Sequence changes in a minibinder against a cupin domain protein

The target is the quercetin 2,3-dioxygenase C-terminal cupin domain-containing protein from a Saprospiraceae bacterium.

Target sequence: MIAMRPHSHIFLADRRKTMNYSYVTDHQGLVIRDYYLNPGIVIAGHSRRDEVTIVLPYVGDVVFDGEGGNVLIDEKQALVWHDLKKPFRLSNPYAEDAINFLHFTMPTRKTDYESIIVSLDEHPDKSWIELHPSVLLGRFQGRDEVTLQNGDQEHNYFVYSIQGAFEVNHCLLGTRDGLYLQKTGKLEIEALSPDAELLLIRL

Starting binder sequence: VVTAAEALEVIRAYLGDDVRPRKLVIEDDGDEITATLELEDDDGDTYTLEAYAFDPDDDDAISELDVDGEILSISQDDLAALIA

This is the structural model for those sequences.
Amino acid sequence: MIAMRPHSHIFLADRRKTMNYSYVTDHQGLVIRDYYLNPGIVIAGHSRRDEVTIVLPYVGDVVFDGEGGNVLIDEKQALVWHDLKKPFRLSNPYAEDAINFLHFTMPTRKTDYESIIVSLDEHPDKSWIELHPSVLLGRFQGRDEVTLQNGDQEHNYFVYSIQGAFEVNHCLLGTRDGLYLQKTGKLEIEALSPDAELLLIRL
Amino acid sequence: VVTAAEALEVIRAYLGDDVRPRKLVIEDDGDEITATLELEDDDGDTYTLEAYAFDPDDDDAISELDVDGEILSISQDDLAALIA
Repeated sequence: MIAMRPHSHIFLADRRKTMNYSYVTDHQGLVIRDYYLNPGIVIAGHSRRDEVTIVLPYVGDVVFDGEGGNVLIDEKQALVWHDLKKPFRLSNPYAEDAINFLHFTMPTRKTDYESIIVSLDEHPDKSWIELHPSVLLGRFQGRDEVTLQNGDQEHNYFVYSIQGAFEVNHCLLGTRDGLYLQKTGKLEIEALSPDAELLLIRL
Repeated sequence: VVTAAEALEVIRAYLGDDVRPRKLVIEDDGDEITATLELEDDDGDTYTLEAYAFDPDDDDAISELDVDGEILSISQDDLAALIA
């Protein structure tokens, strides 16, 4: 008999296969896709409701083509796009090399923000880069430990390993594993490999 | 089921010997996922062909490429290989 953890759910990378993209989750309005994109393959879409869109390259650069024109997003940047119900394309600018990037959307109650490019340059280990008030990116070395707690408040979280192994609230995550946590007041995070990178989303 | 080479022969029979596939556009509108093949000829004229039954999570799935009314069954690997 296996003891169940009623407030957590692991999304294993081994259960996803794609030549072009990997669907990670559709949970509480959060939709995450983890793309492997060859040259000549284009992802088209649009916001379906009041949503924020985040594009985060992690191998190579990606081109975002929205109504306002083309934007190149390099590996040291993230795009946070707040255009309601507008079409877009994501494409690979290289002739022969594949790229990897995350594309995710979340509901927002805020009125239009301007779309922005967030710089990821020169960020110290064990500190958080804020992509959005609910979205943090963290970089770690092996054995780094971080605790995150927002007073006495409990929240739902989605945690995604972009690179490396982690232990998060006693759950082991490998590279590109996700973890959904319900009613959580404290996150205890330990990186188990060097050059580890973790995405943290508060739902 | 046709290979990429066989599909290209059929495409060129309908659209001309000088057309070349350039992009495969995958669109998710929430209700269905569609794939569109974009092609270009030597004059710079563009063409599009629709592929149905596309499953981006399964490279081995069989799509239906509509070439001017002729339906070709093609694996998603071979559909992507047209871009090479």

All structures and binding effects here are computed rather than measured, and would need confirming by experiment.

With Asp77Glu in place, the binder is predicted to roughly match the starting sequence, which remains the parent sequence. Asp77, in the binder's second helix, only grazes target Met19, and the longer glutamate finds no lasting partner. Binder Asp28 gains a backbone hydrogen bond to target Ala44, with no evident benefit.

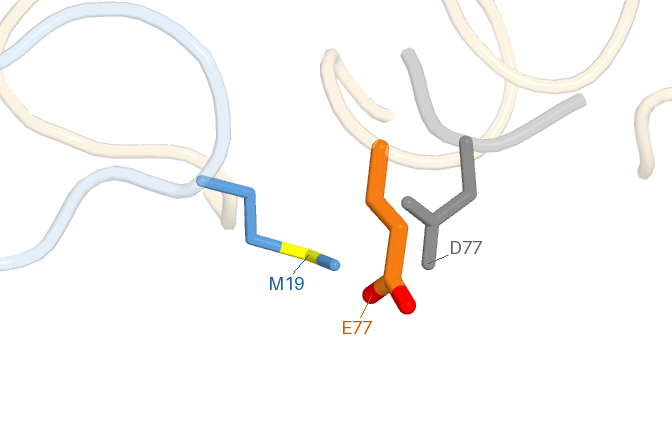
Asp77Glu near target Met19, with the old side chain in gray, the new one in orange and the target in blue. Only one of the repeated predictions is pictured each time, with dashes for its possible hydrogen bonds; the text counts only contacts that most of the models share.

The computed change in binding for Asp77Tyr is essentially nil. The aromatic ring does not settle on the target either, and although binder Asp59 picks up packing and a hydrogen bond with target Thr18, the mutation is not kept.

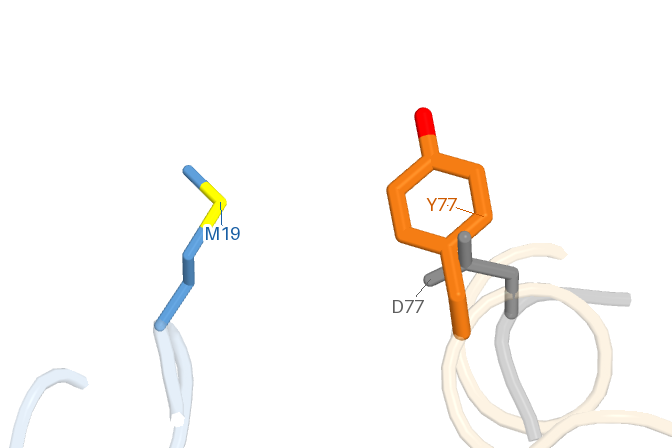
Asp77Tyr beside target Met19.

As far as predicted binding goes, Leu24Val + Asp57Ala is neutral and is set aside. In the binder's first strand, valine preserves leucine's backbone hydrogen bonds to target Gly40 and Val42 and its packing against Ile41. At binder loop position 57, alanine, like aspartate, only skims the target around Lys17 and Tyr21.

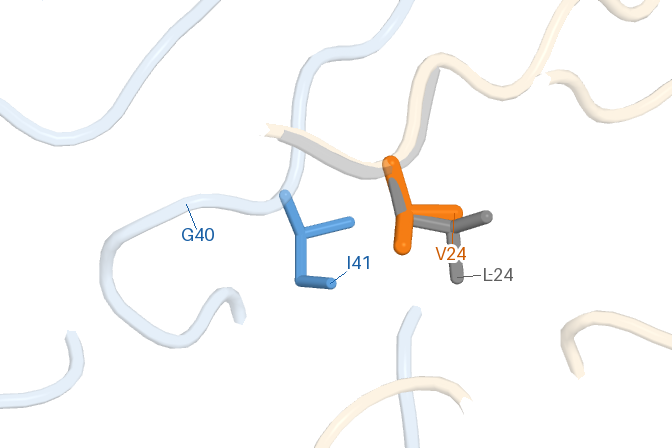
Leu24Val with target Gly40 and Ile41.

The model suggests that Asp57Ile raises affinity. Where aspartate made glancing contact, isoleucine packs against target Tyr21 and Tyr23, probably because a bulky hydrophobic side chain covers aromatic rings better than a carboxylate or a methyl group. Binder Ile26 also meets target Asn20, while binder Asp28 and Pro56 gain hydrogen bonds to target Tyr21 and the Asn20 backbone, respectively. This variant becomes the parent sequence.

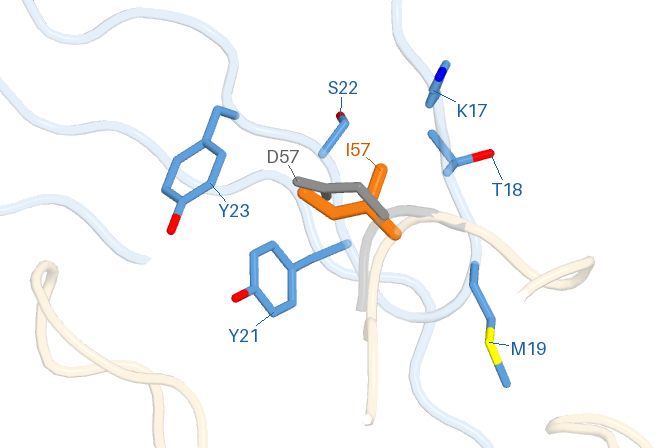
Asp57Ile among target residues including Lys17, Tyr21 and Tyr23.

Leu24Met + Asp77Glu seems to hurt modelled binding and is dropped. Binder Met24 retains leucine's contacts, and Glu77 brushes target Met19, so the contacts offer no clear cause. Since Asp77Glu alone was neutral earlier, suspicion falls on the flexible methionine, though it is not tested separately.

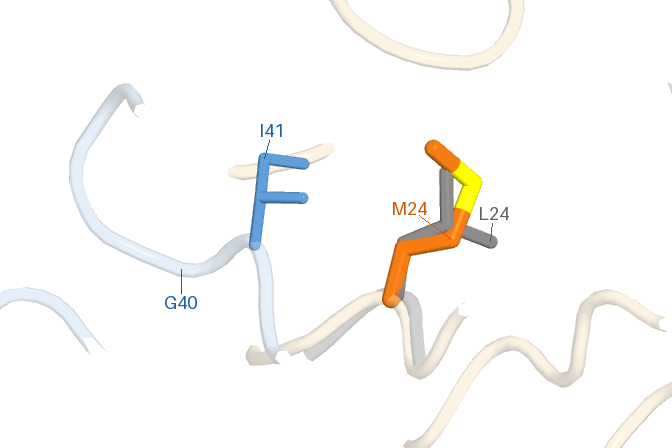
Leu24Met with target Gly40 and Ile41.

Carrying Leu24Asp, the binder is expected to fall far short of the parent sequence, and it cannot be placed reliably on the target. A likely reason is that a charge is costly to bury against target Ile41, and that aspartate is a poor strand former where the two backbones pair.

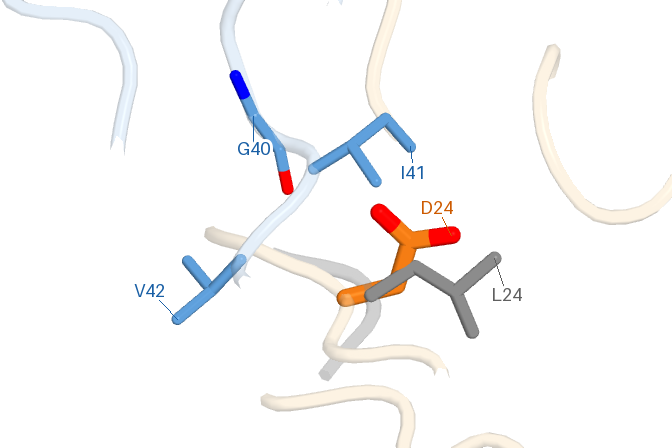
Leu24Asp laid onto the parent pose, by target Gly40, Ile41 and Val42.

For Lys23His, the predicted change in binding is a large decrease. Binder Lys23 lies against target Val42, though close to the like charge of Arg89. With histidine the binder adopts a different pose, in which this residue contacts target Arg33 and Ile43 and hydrogen bonds to Tyr35. These contacts apparently do not make up for the original arrangement.

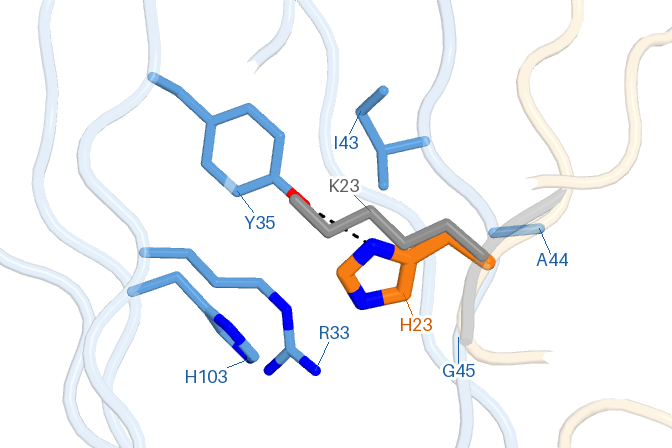
Lys23His with the old binder laid onto the new pose, near target Arg33, Tyr35 and Ile43.

In terms of computed binding, Ile33Val + Ile57Leu is neutral, so the parent sequence stands. Shortening residue 33 in the binder's second strand removes only a marginal contact with target Tyr21. Binder Leu57 still covers target Tyr21 and Tyr23, although binder Pro56 loses its backbone hydrogen bond to target Asn20. The tyrosines appear to accept either branched shape.

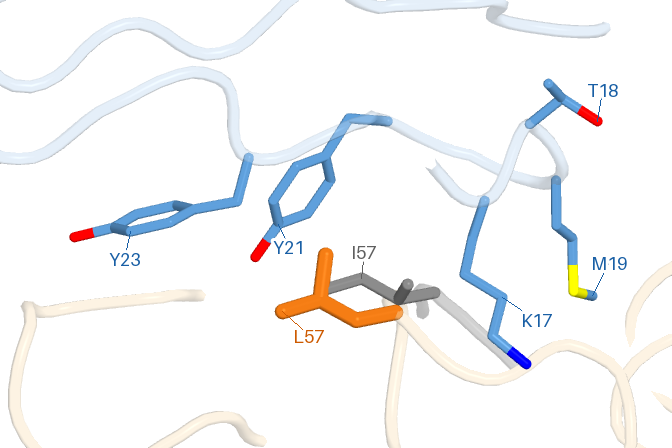
Ile57Leu among target residues including Met19, Tyr21 and Tyr23.

The model puts affinity far lower after Ile26Tyr + Gln76Met, with no dependable pose. Binder Ile26 packs against target Asn20 and Ile43 and pairs with the backbone of Val42 and Ala44, whereas binder Gln76 hardly reaches target Met19. A tyrosine ring could crowd the paired strands, but either mutation may contribute.

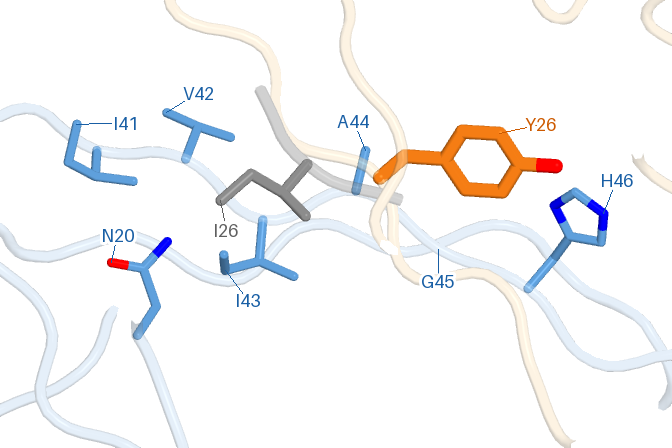
Ile26Tyr beside target Asn20 and the stretch from Ile41 to His46.

Asp55Glu appears to damage predicted binding severely, leaving the pose uncertain. Binder Asp55 has only a faint contact with target Met19, which does not explain such a loss. Perhaps the shorter side chain helps shape the binder's own loop.

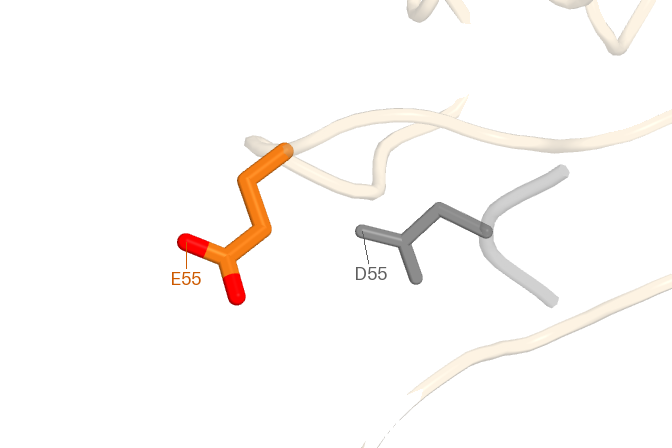
Asp55Glu laid onto the parent pose, with no target residue near enough to draw.

With Phe54Tyr + Asp59Pro, the binder is predicted to outperform the parent sequence by a wide margin, and both mutations are carried forward. Binder Tyr54 hydrogen bonds to target Asn20, which phenylalanine only grazed. Binder Pro59 keeps aspartate's packing against target Met19, adds Thr18, and may stiffen the loop. Binder Pro56 gains a backbone hydrogen bond to target Met19 and packs against Asn20, which binder Ile26 no longer does. The credit cannot be divided between the two mutations.

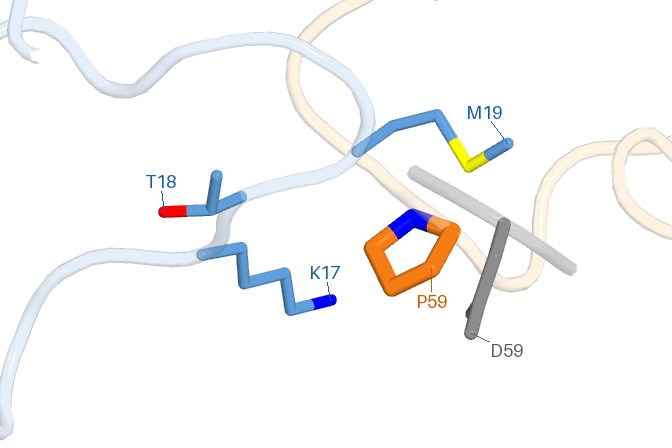
Asp59Pro with target Lys17, Thr18 and Met19.

The computed effect of Arg22Trp + Tyr54Phe is a steep drop in binding. Binder residue 22 scarcely meets target Gly40 in either form, while removing the hydroxyl at 54 removes the hydrogen bond to target Asn20. Binder Asp28 loses its hydrogen bond to target Tyr23, and binder Pro56 loses packing with target Asn20 and a backbone bond to Tyr21. This fits a useful role for the hydroxyl, but the tryptophan may share the blame.

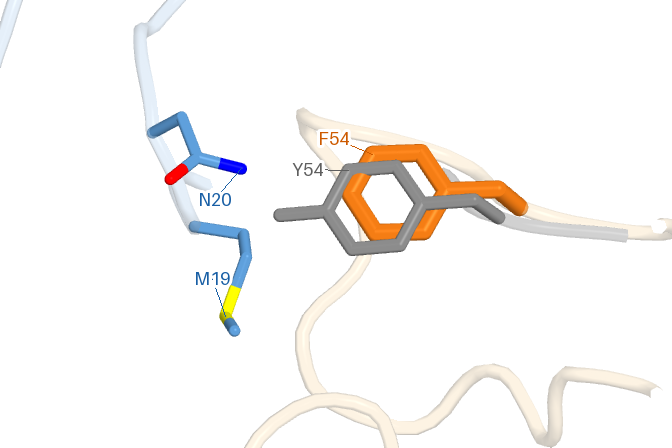
Tyr54Phe with target Met19 and Asn20.

For modelled binding, Ile83Lys is strongly detrimental, and no convincing complex emerges. Ile83, near the end of the binder's second helix, rests on target Gly40. Glycine leaves the backbone open to close packing, which presumably suits a nonpolar side chain better than a flexible, charged one.

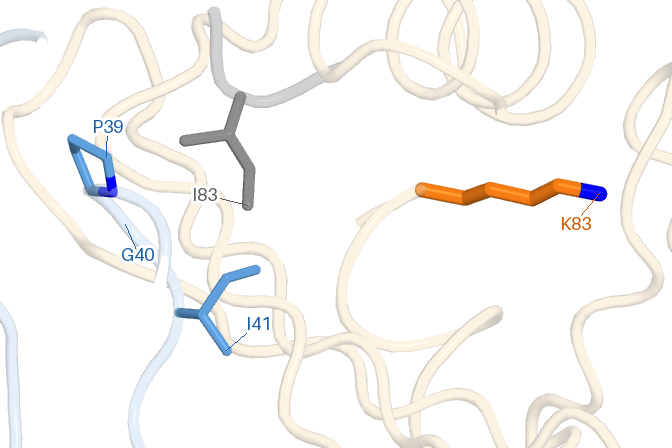
Ile83Lys laid onto the parent pose, by target Pro39, Gly40 and Ile41.

The model suggests that Glu27Lys + Glu38Arg leaves affinity much lower, without a reliable pose. In the parent sequence, Glu27 lies against target Ala44 and Glu38 forms a salt bridge with target Arg89. Turning that attraction into repulsion is a plausible cause, though the two charge reversals are not separated.

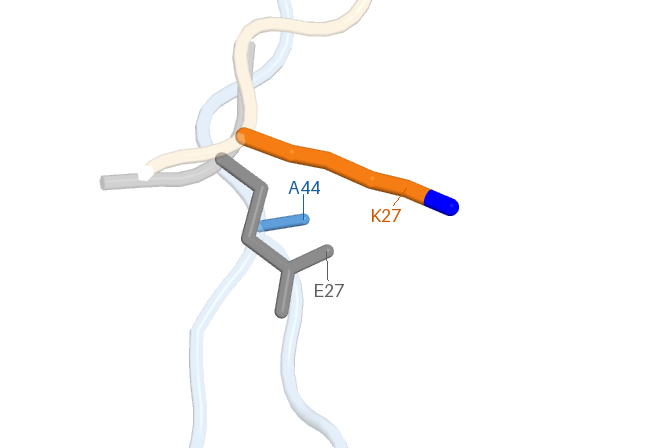
Glu27Lys laid onto the parent pose, by target Ala44.

Lys23Thr seems to hurt computed binding badly, and the binder's placement becomes uncertain. Threonine generally suits strands, so this result, together with the histidine variant, suggests that lysine's long aliphatic stem matters for covering target Val42.

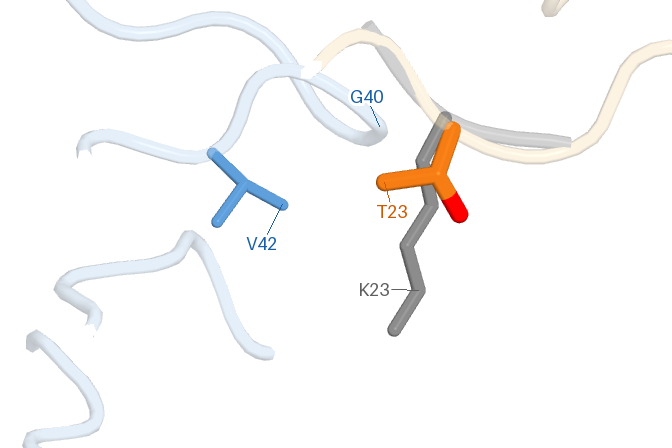
Lys23Thr laid onto the parent pose, by target Gly40 and Val42.

With Gln76His in place, the binder is predicted to do far worse than the parent sequence. By this stage binder Gln76 packs against target Met19, but so does histidine, and the contacts leave the loss unexplained.

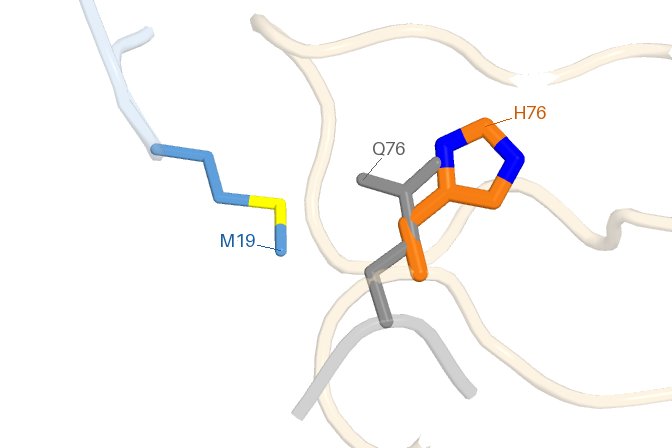
Gln76His beside target Met19.

The best design overall carries Phe54Tyr + Asp57Ile + Asp59Pro. Its interface is modelled with confidence, and it is predicted to bind far better than the starting sequence.

Final binder sequence: VVTAAEALEVIRAYLGDDVRPRKLVIEDDGDEITATLELEDDDGDTYTLEAYAYDPIDPDAISELDVDGEILSISQDDLAALIA

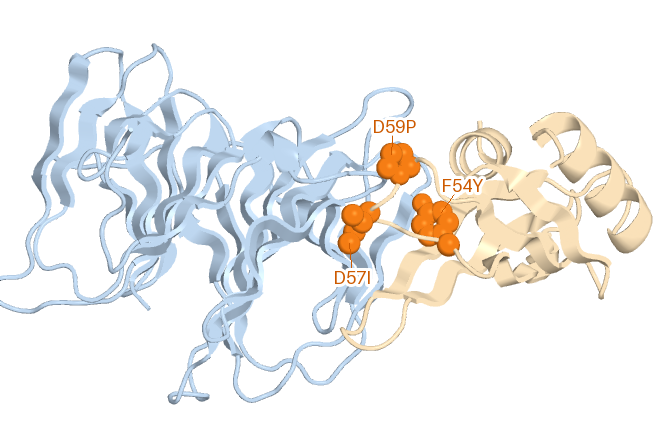
The final complex, with the target in pale blue, the binder in pale orange and the side chains from Phe54Tyr + Asp57Ile + Asp59Pro as orange spheres.

The predictions favor a binder that holds this target in two places. The first is a strand whose residues 24 and 26 pair with the backbone of target Gly40, Val42 and Ala44. Here the binder does best with lysine at 23, leucine or valine at 24 and isoleucine at 26. Val25 and Glu27 add packing, and the acidic binder residues 28 and 38 meet target Arg33 and Arg89.

The second is a loop lying along target Lys17 to Tyr23, where the improvements arise. The favored binder loop has isoleucine or leucine at 57 against the two target tyrosines, the combination of Tyr54 and Pro59, and aspartate retained at 55. Its Pro56 makes backbone contacts, and its Asp58 forms a salt bridge with target Lys17.

In the binder's second helix, the predictions favor keeping Gln76 and Ile83, while the changes tried at 77 offer nothing. They argue against charge at binder positions 24 and 83, histidine or threonine at 23, and making 27 and 38 basic together.